The target is a sugar-binding protein from Treponema sp. Its site lies mostly on beta strands, where aromatic and aliphatic side chains sit among charged ones.

Target sequence: MHLFKKNKWQYREETKTLETSLYNSEGKEVSKTIYLYNAQGNLLSLQKTEENMLTYKGTFSYDSQNRLIAQEETVSDGKRTQVLRYEYTHTLRSSTPDMSFYEDGELRITEEHESDSRVIQTIYFDSSHKIVAVYQDKIKVEEKLIED

The binder is a nanobody of 126 residues, starting as: QVQLQESGGGLVQAGGSLRLSCAASGSDSDSGVDGWYRQAPGKEREFVAGIFSDSSTIYADSVKGRFTISRDNAKNTVYLQMNSLKPEDTAVYYCAVFNSRDADIPVPAHRFYFYWGQGTQVTVSS

The two are predicted to dock like this:
Amino acid sequence: MHLFKKNKWQYREETKTLETSLYNSEGKEVSKTIYLYNAQGNLLSLQKTEENMLTYKGTFSYDSQNRLIAQEETVSDGKRTQVLRYEYTHTLRSSTPDMSFYEDGELRITEEHESDSRVIQTIYFDSSHKIVAVYQDKIKVEEKLIED
Amino acid sequence: QVQLQESGGGLVQAGGSLRLSCAASGSDSDSGVDGWYRQAPGKEREFVAGIFSDSSTIYADSVKGRFTISRDNAKNTVYLQMNSLKPEDTAVYYCAVFNSRDADIPVPAHRFYFYWGQGTQVTVSS
Repeated sequence: MHLFKKNKWQYREETKTLETSLYNSEGKEVSKTIYLYNAQGNLLSLQKTEENMLTYKGTFSYDSQNRLIAQEETVSDGKRTQVLRYEYTHTLRSSTPDMSFYEDGELRITEEHESDSRVIQTIYFDSSHKIVAVYQDKIKVEEKLIED
Repeated sequence: QVQLQESGGGLVQAGGSLRLSCAASGSDSDSGVDGWYRQAPGKEREFVAGIFSDSSTIYADSVKGRFTISRDNAKNTVYLQMNSLKPEDTAVYYCAVFNSRDADIPVPAHRFYFYWGQGTQVTVSS
């Protein structure tokens, strides 16, 4: 791959959008990313097109304190599309929110932040087969297999 | 981006054996948690077997004692040994990898991915 031209970007305040484009050495656009922001400057959405095909779309939701509470992503390679969803619950126990992660609507990972240094992670193979792992200061200190 | 390549499927007589492989390539992201799932025509995808970072394993009741999941970390490959196969085991088998990934998408939040392979067909004739 020969890259003679690089990124071009354009921000438009009237629509609160940032557009970036990547070009190959022949001057052909090979990817384009469009960011949309709200009035507070938080990212609302992100779209990436590669070779004229939409390969990523993200949307982001915030609470009244401008903290991220949901993020939904659609990822595609032209044959298969996957929807990934993150839901965040902000607590007083930690500066990092609790999180639930879904893949195509199936719950796959939860993280409960008991404190800034202690996280309980659950990984779901399905509703009856899961791992619960405890991390202390980012080091796994406990792991338990659960079959229901 | 992580890419998963399943292999080892095919047609086999009931009572026979097959060994499936799932090779992961791409970025050096490593969750240490891998799984096999299957989907028969007209049915929902179901969990088959999982292997954890410490190499402990978990199995669906329908395959316990017949299937064995294992992992070769040097080859970045997960295996499913399937013995005593039954016609009811006929399905497309998918490997899955839990992964943390960030490099190509600048987003503000924690990132997890759940990657699927494209699948390999297993057909067990009676």

Numbering runs sequentially along each chain, without an antibody scheme. All structures and outcomes here are computed predictions, and no binding has been measured. Each variant is built on and compared with the incumbent, the best design so far.

Problem: In the binder's CDR3 loop, what follows from Tyr113 to Trp together with Phe114 to Asn?

Solution: Predicted affinity falls sharply. In the incumbent, Tyr113 rests on target Leu84, while Phe114 lies against target Glu103 and Arg108 and makes a backbone hydrogen bond to Gln82. The variant cannot be placed reliably. Added bulk at 113 or the missing ring at 114 could be responsible.

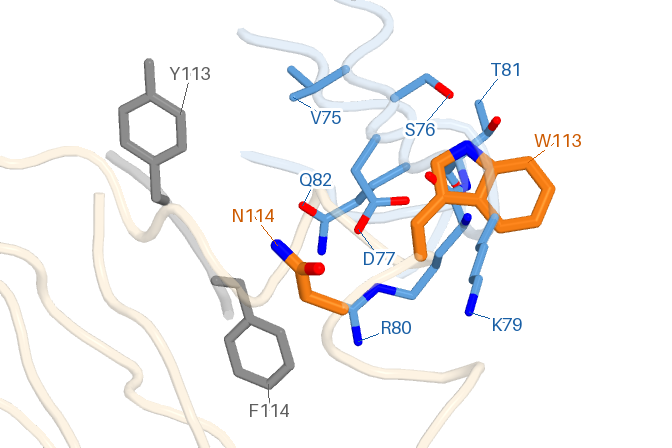
Tyr113 to Trp and Phe114 to Asn, laid onto the earlier pose, with old side chains gray, new ones orange, and target residues, including Val75, Arg80 and Gln82, blue. Dashes in these pictures mark polar contacts in a single prediction; the description keeps to bonds found in a majority of the models.

Problem: How does Gly50 to Phe, in CDR2, fare?

Solution: It underperforms in silico. Gly50 only grazes target Phe125, and the variant has no dependable pose. Glycine has no side chain, so there may be too little room here for a ring.

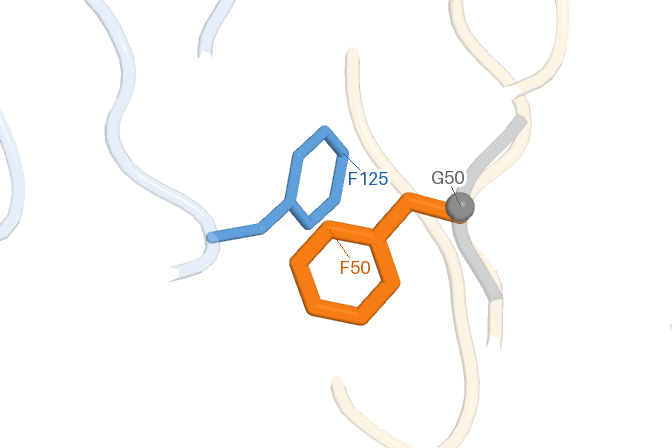
Gly50 to Phe, laid onto the earlier pose beside target Phe125.

Problem: What does Phe112 to Tyr do in CDR3?

Solution: Predicted affinity rises, and this variant becomes the incumbent. Both rings contact target Met99, Phe101 and Ile109, and the backbone hydrogen bond to Tyr86 persists. Tyrosine gives up packing against Tyr86 but adds hydrogen bonds to target Glu111 and Gln121. Its hydroxyl plausibly suits the polar rim of this hydrophobic patch.

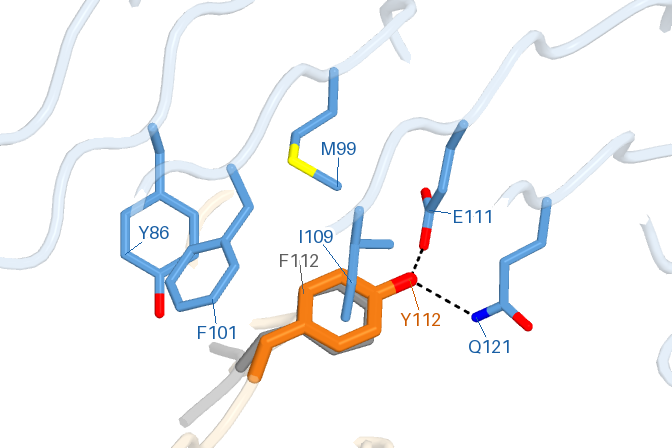
Phe112 to Tyr among target Tyr86, Met99, Phe101, Ile109, Glu111 and Gln121.

Problem: What happens when CDR3 takes both Phe98 to Leu and Pro108 to Arg?

Solution: The pair is strongly disfavored by the calculation. Beforehand, Phe98 touches target Arg108, Ile123 and Phe125, and binder Pro108 meets target Leu68. Afterward, no convincing complex emerges. Trading a rigid proline for a flexible, charged residue could unsettle the loop, but this variant cannot separate the two substitutions.

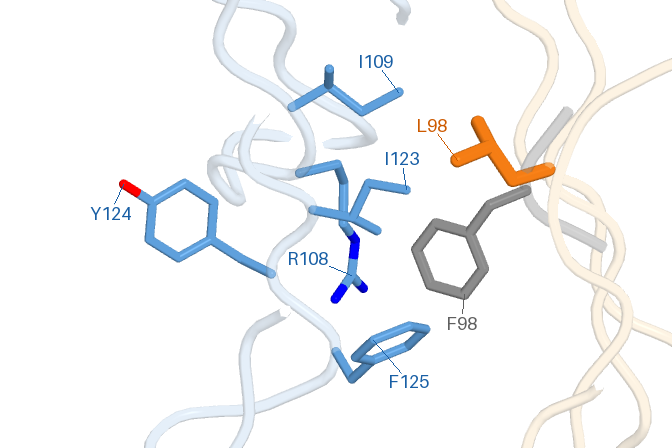
Phe98 to Leu near target Arg108, Ile109, Ile123 and Phe125.

Problem: Where does Val107 to Pro, in CDR3, leave the design?

Solution: Predicted affinity is about level, so the incumbent stays. Valine has no stable partner in this design, and proline merely brushes target Leu68 and Tyr88. Binder Phe98 also loses its contact with target Arg108, at no evident net cost.

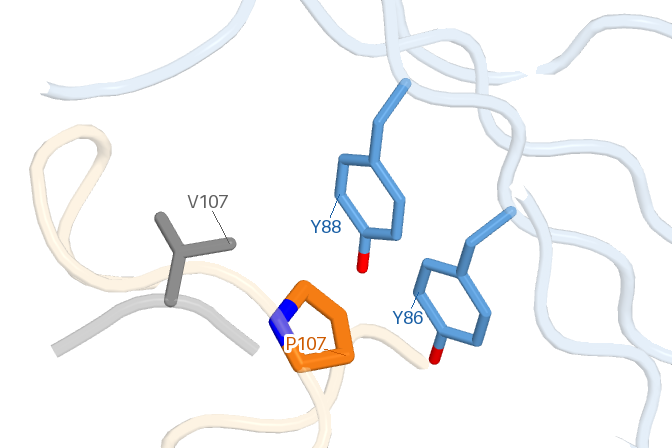
Val107 to Pro near target Tyr86 and Tyr88, with the old binder laid onto the new pose.

Problem: What is the effect of Ile58 to Asn in CDR2?

Solution: The variant underperforms by a wide margin in silico. Ile58 nestles against target Phe125, His129, Leu145 and Glu147, whereas with asparagine the binder's placement becomes uncertain. A polar amide is probably a poor replacement for branched hydrocarbon against the phenylalanine and leucine.

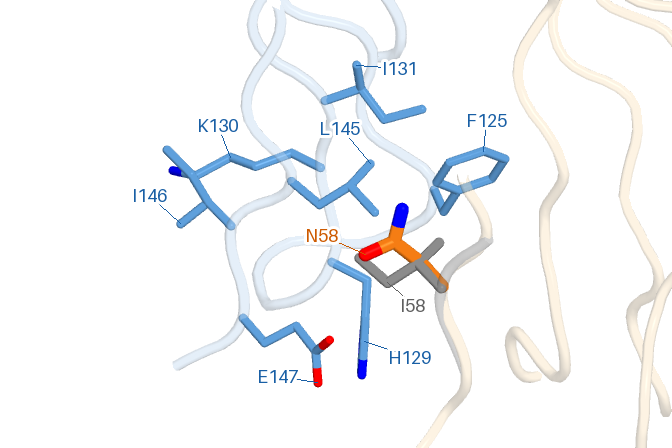
Ile58 to Asn, laid onto the earlier pose near target Phe125, His129, Leu145 and Glu147.

Problem: How do Asp54 to Ser in CDR2 and Tyr113 to Asn in CDR3 fare together?

Solution: The calculation favors the pair, and both are carried forward. Asp54 holds a negative charge near target Glu143, and serine removes it without forming a lasting contact. Tyr113 has no consistent partner by now, and Asn113 only skims target Leu84 and Phe101. Relief of repulsion is a reasonable explanation, though neither substitution is tested alone.

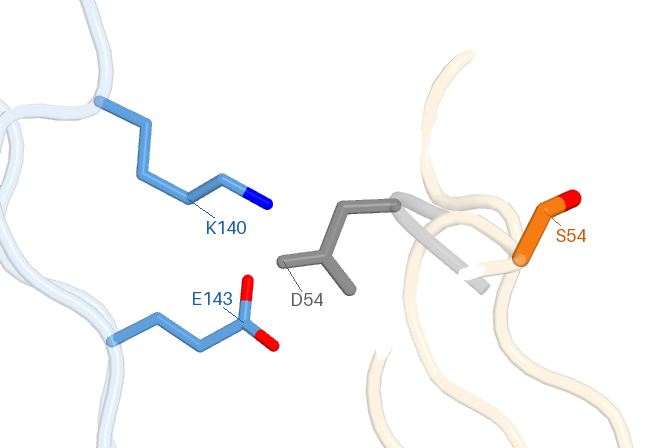
Asp54 to Ser beside target Lys140 and Glu143.

Problem: What comes of Phe52 to Ser in CDR2?

Solution: It outperforms the incumbent in silico and replaces it. The ring lies across target Ile123, Ile131, Ala133, Lys140 and Glu143. Serine keeps the Ile131 contact and hydrogen bonds to Glu143. Binder Ser54 now bonds to that glutamate too, while binder Ser56 exchanges its own bond to it for contact with target Leu145. A small hydroxyl seems to suit this charged corner better than a broad nonpolar ring.

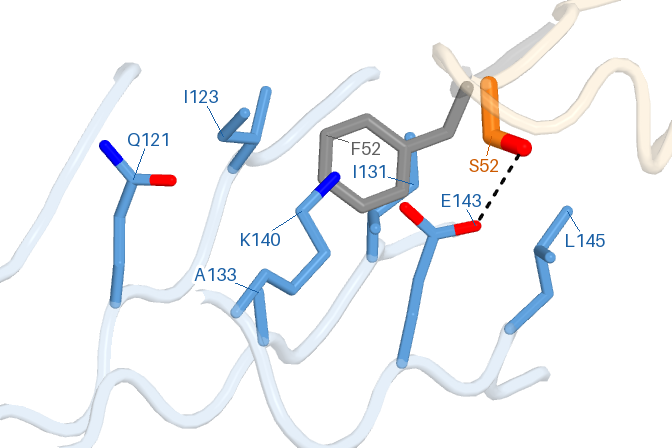
Phe52 to Ser with target Ile123, Ile131, Lys140, Glu143 and Leu145.

Problem: How does the design respond to Arg111 to Gln in CDR3?

Solution: Predicted affinity hardly moves, and arginine is retained. Its salt bridge with target Glu73 gives way to glancing contacts with target Tyr86 and Tyr88. The bridge may contribute little, as is common when water competes for the charges.

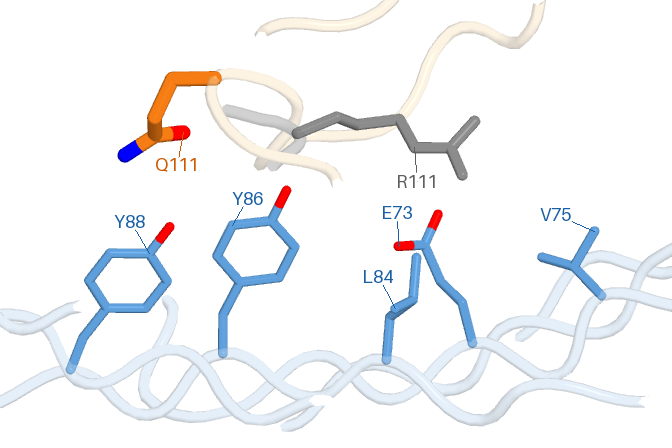
Arg111 to Gln near target Glu73, Tyr86 and Tyr88.

Problem: What does Tyr112 to Phe, restoring the original CDR3 residue, do now?

Solution: The calculation has no clear preference, so tyrosine stays. Phenylalanine loses the hydrogen bond to target Glu111 but still meets Tyr86, Met99, Phe101 and Ile109. The hydroxyl's earlier advantage may depend on context, since its bond to target Gln121 is already absent in this incumbent.

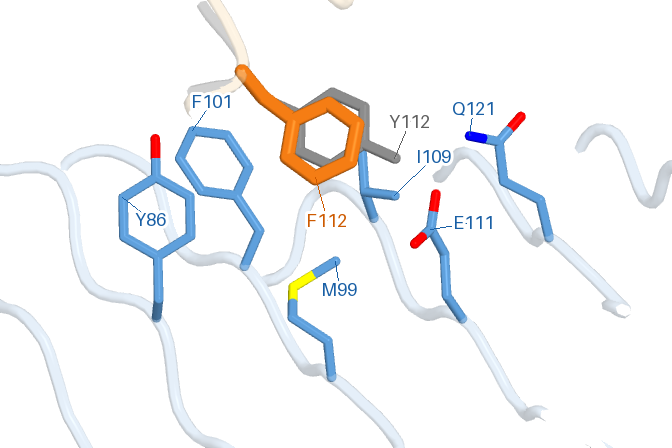
Tyr112 to Phe among target Tyr86, Met99, Phe101, Ile109, Glu111 and Gln121.

Problem: What about Arg111 to Lys in CDR3?

Solution: The variant roughly ties in silico and is not kept. The salt bridge switches from target Glu73 to target Glu111. Together with the glutamine result, this suggests that no particular charge pair is essential here.

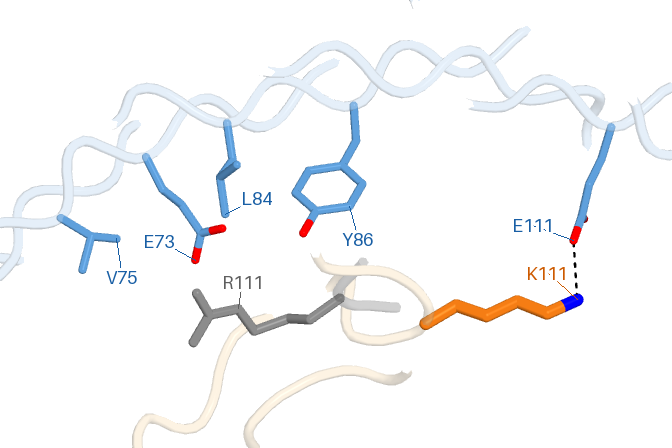
Binder Arg111 to Lys with target Glu73, Tyr86 and Glu111.

Problem: How does Phe98 to Leu, in CDR3, fare on its own?

Solution: Predicted affinity is essentially unchanged, and Phe98 remains. Either side chain covers target Ile109 and Ile123, so an aromatic ring appears unnecessary. This casts suspicion on Pro108 to Arg in the earlier pair, although the incumbent has changed since then.

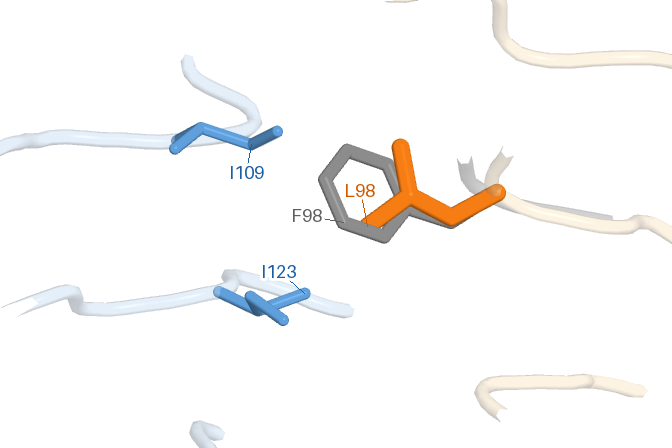
Phe98 to Leu beside target Ile109 and Ile123.

Problem: What results from Ser54 to Thr in CDR2?

Solution: The two perform alike in silico, leaving serine in place. Threonine preserves the hydrogen bond to target Glu143 and adds some packing against it. The shared hydroxyl is a likely reason for the tie.

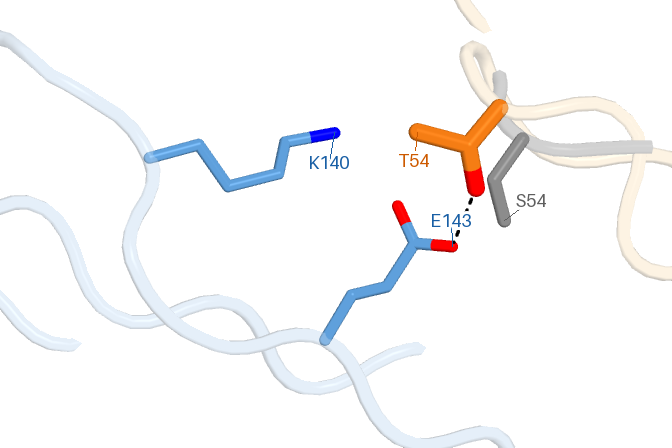
Ser54 to Thr beside target Lys140 and Glu143.

Problem: What happens with Phe98 to Arg in CDR3?

Solution: Predicted affinity falls, and the incumbent stands. Arginine still touches target Ile123 and gains a hydrogen bond to the backbone of Tyr124, but loses Ile109. Since leucine alone is tolerated, the likely cost is placing a charge where the two isoleucines are better served by hydrocarbon.

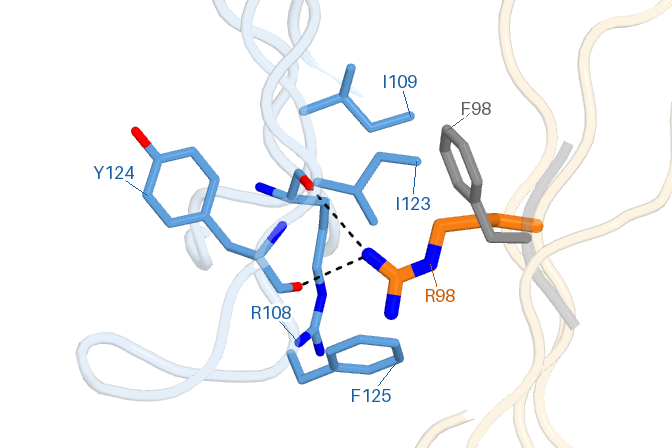
Phe98 to Arg near target Arg108, Ile109, Ile123 and Tyr124.

Problem: What do Ile105 to Tyr and Pro106 to Gly do together in CDR3?

Solution: The calculation is indifferent, and neither is adopted. The original residues have no persistent target contact. Both replacements lightly touch target Tyr35, and the glycine also grazes target Leu43, suggesting that this stretch is peripheral.

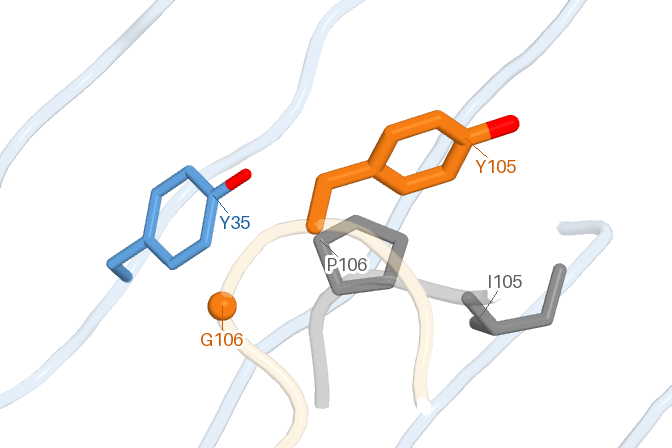
Ile105 to Tyr and Pro106 to Gly near target Tyr35.

The best design overall carries Phe52 to Ser, Asp54 to Ser, Phe112 to Tyr and Tyr113 to Asn. It far outperforms the starting nanobody in silico, and its interface is predicted with confidence.

Final sequence: QVQLQESGGGLVQAGGSLRLSCAASGSDSDSGVDGWYRQAPGKEREFVAGISSSSSTIYADSVKGRFTISRDNAKNTVYLQMNSLKPEDTAVYYCAVFNSRDADIPVPAHRYNFYWGQGTQVTVSS

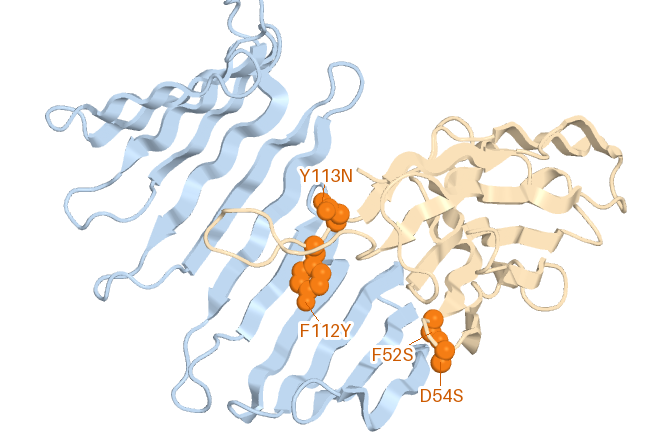
The final complex, with the target pale blue, the binder pale orange and the side chains that differ from the start as orange spheres.

Against this target, the predictions favor nonpolar side chains over the hydrophobic parts of the strands. That means isoleucine at binder position 58 for target Phe125 and Leu145, phenylalanine or leucine at 98 for target Ile109 and Ile123, and an aromatic ring at 112 for target Met99 and Phe101, with tyrosine matching or beating phenylalanine. Near target Glu143, they favor small, neutral hydrogen bond donors: serine at 52 and serine or threonine at 54.

The modelled interface also rests on the binder's framework, with Tyr37 and Phe47 against target Phe125 and Trp116 bonded to target Arg80 and Glu103, though these positions are untested. Binder positions 105, 106, 107 and 111 tolerate the substitutions tried.

The predictions argue against a bulky ring at binder position 50, asparagine at 58 and arginine at 98. Less certainly, because the evidence comes from paired substitutions, they discourage an acid at 54 and the replacement of binder Pro108 or Phe114.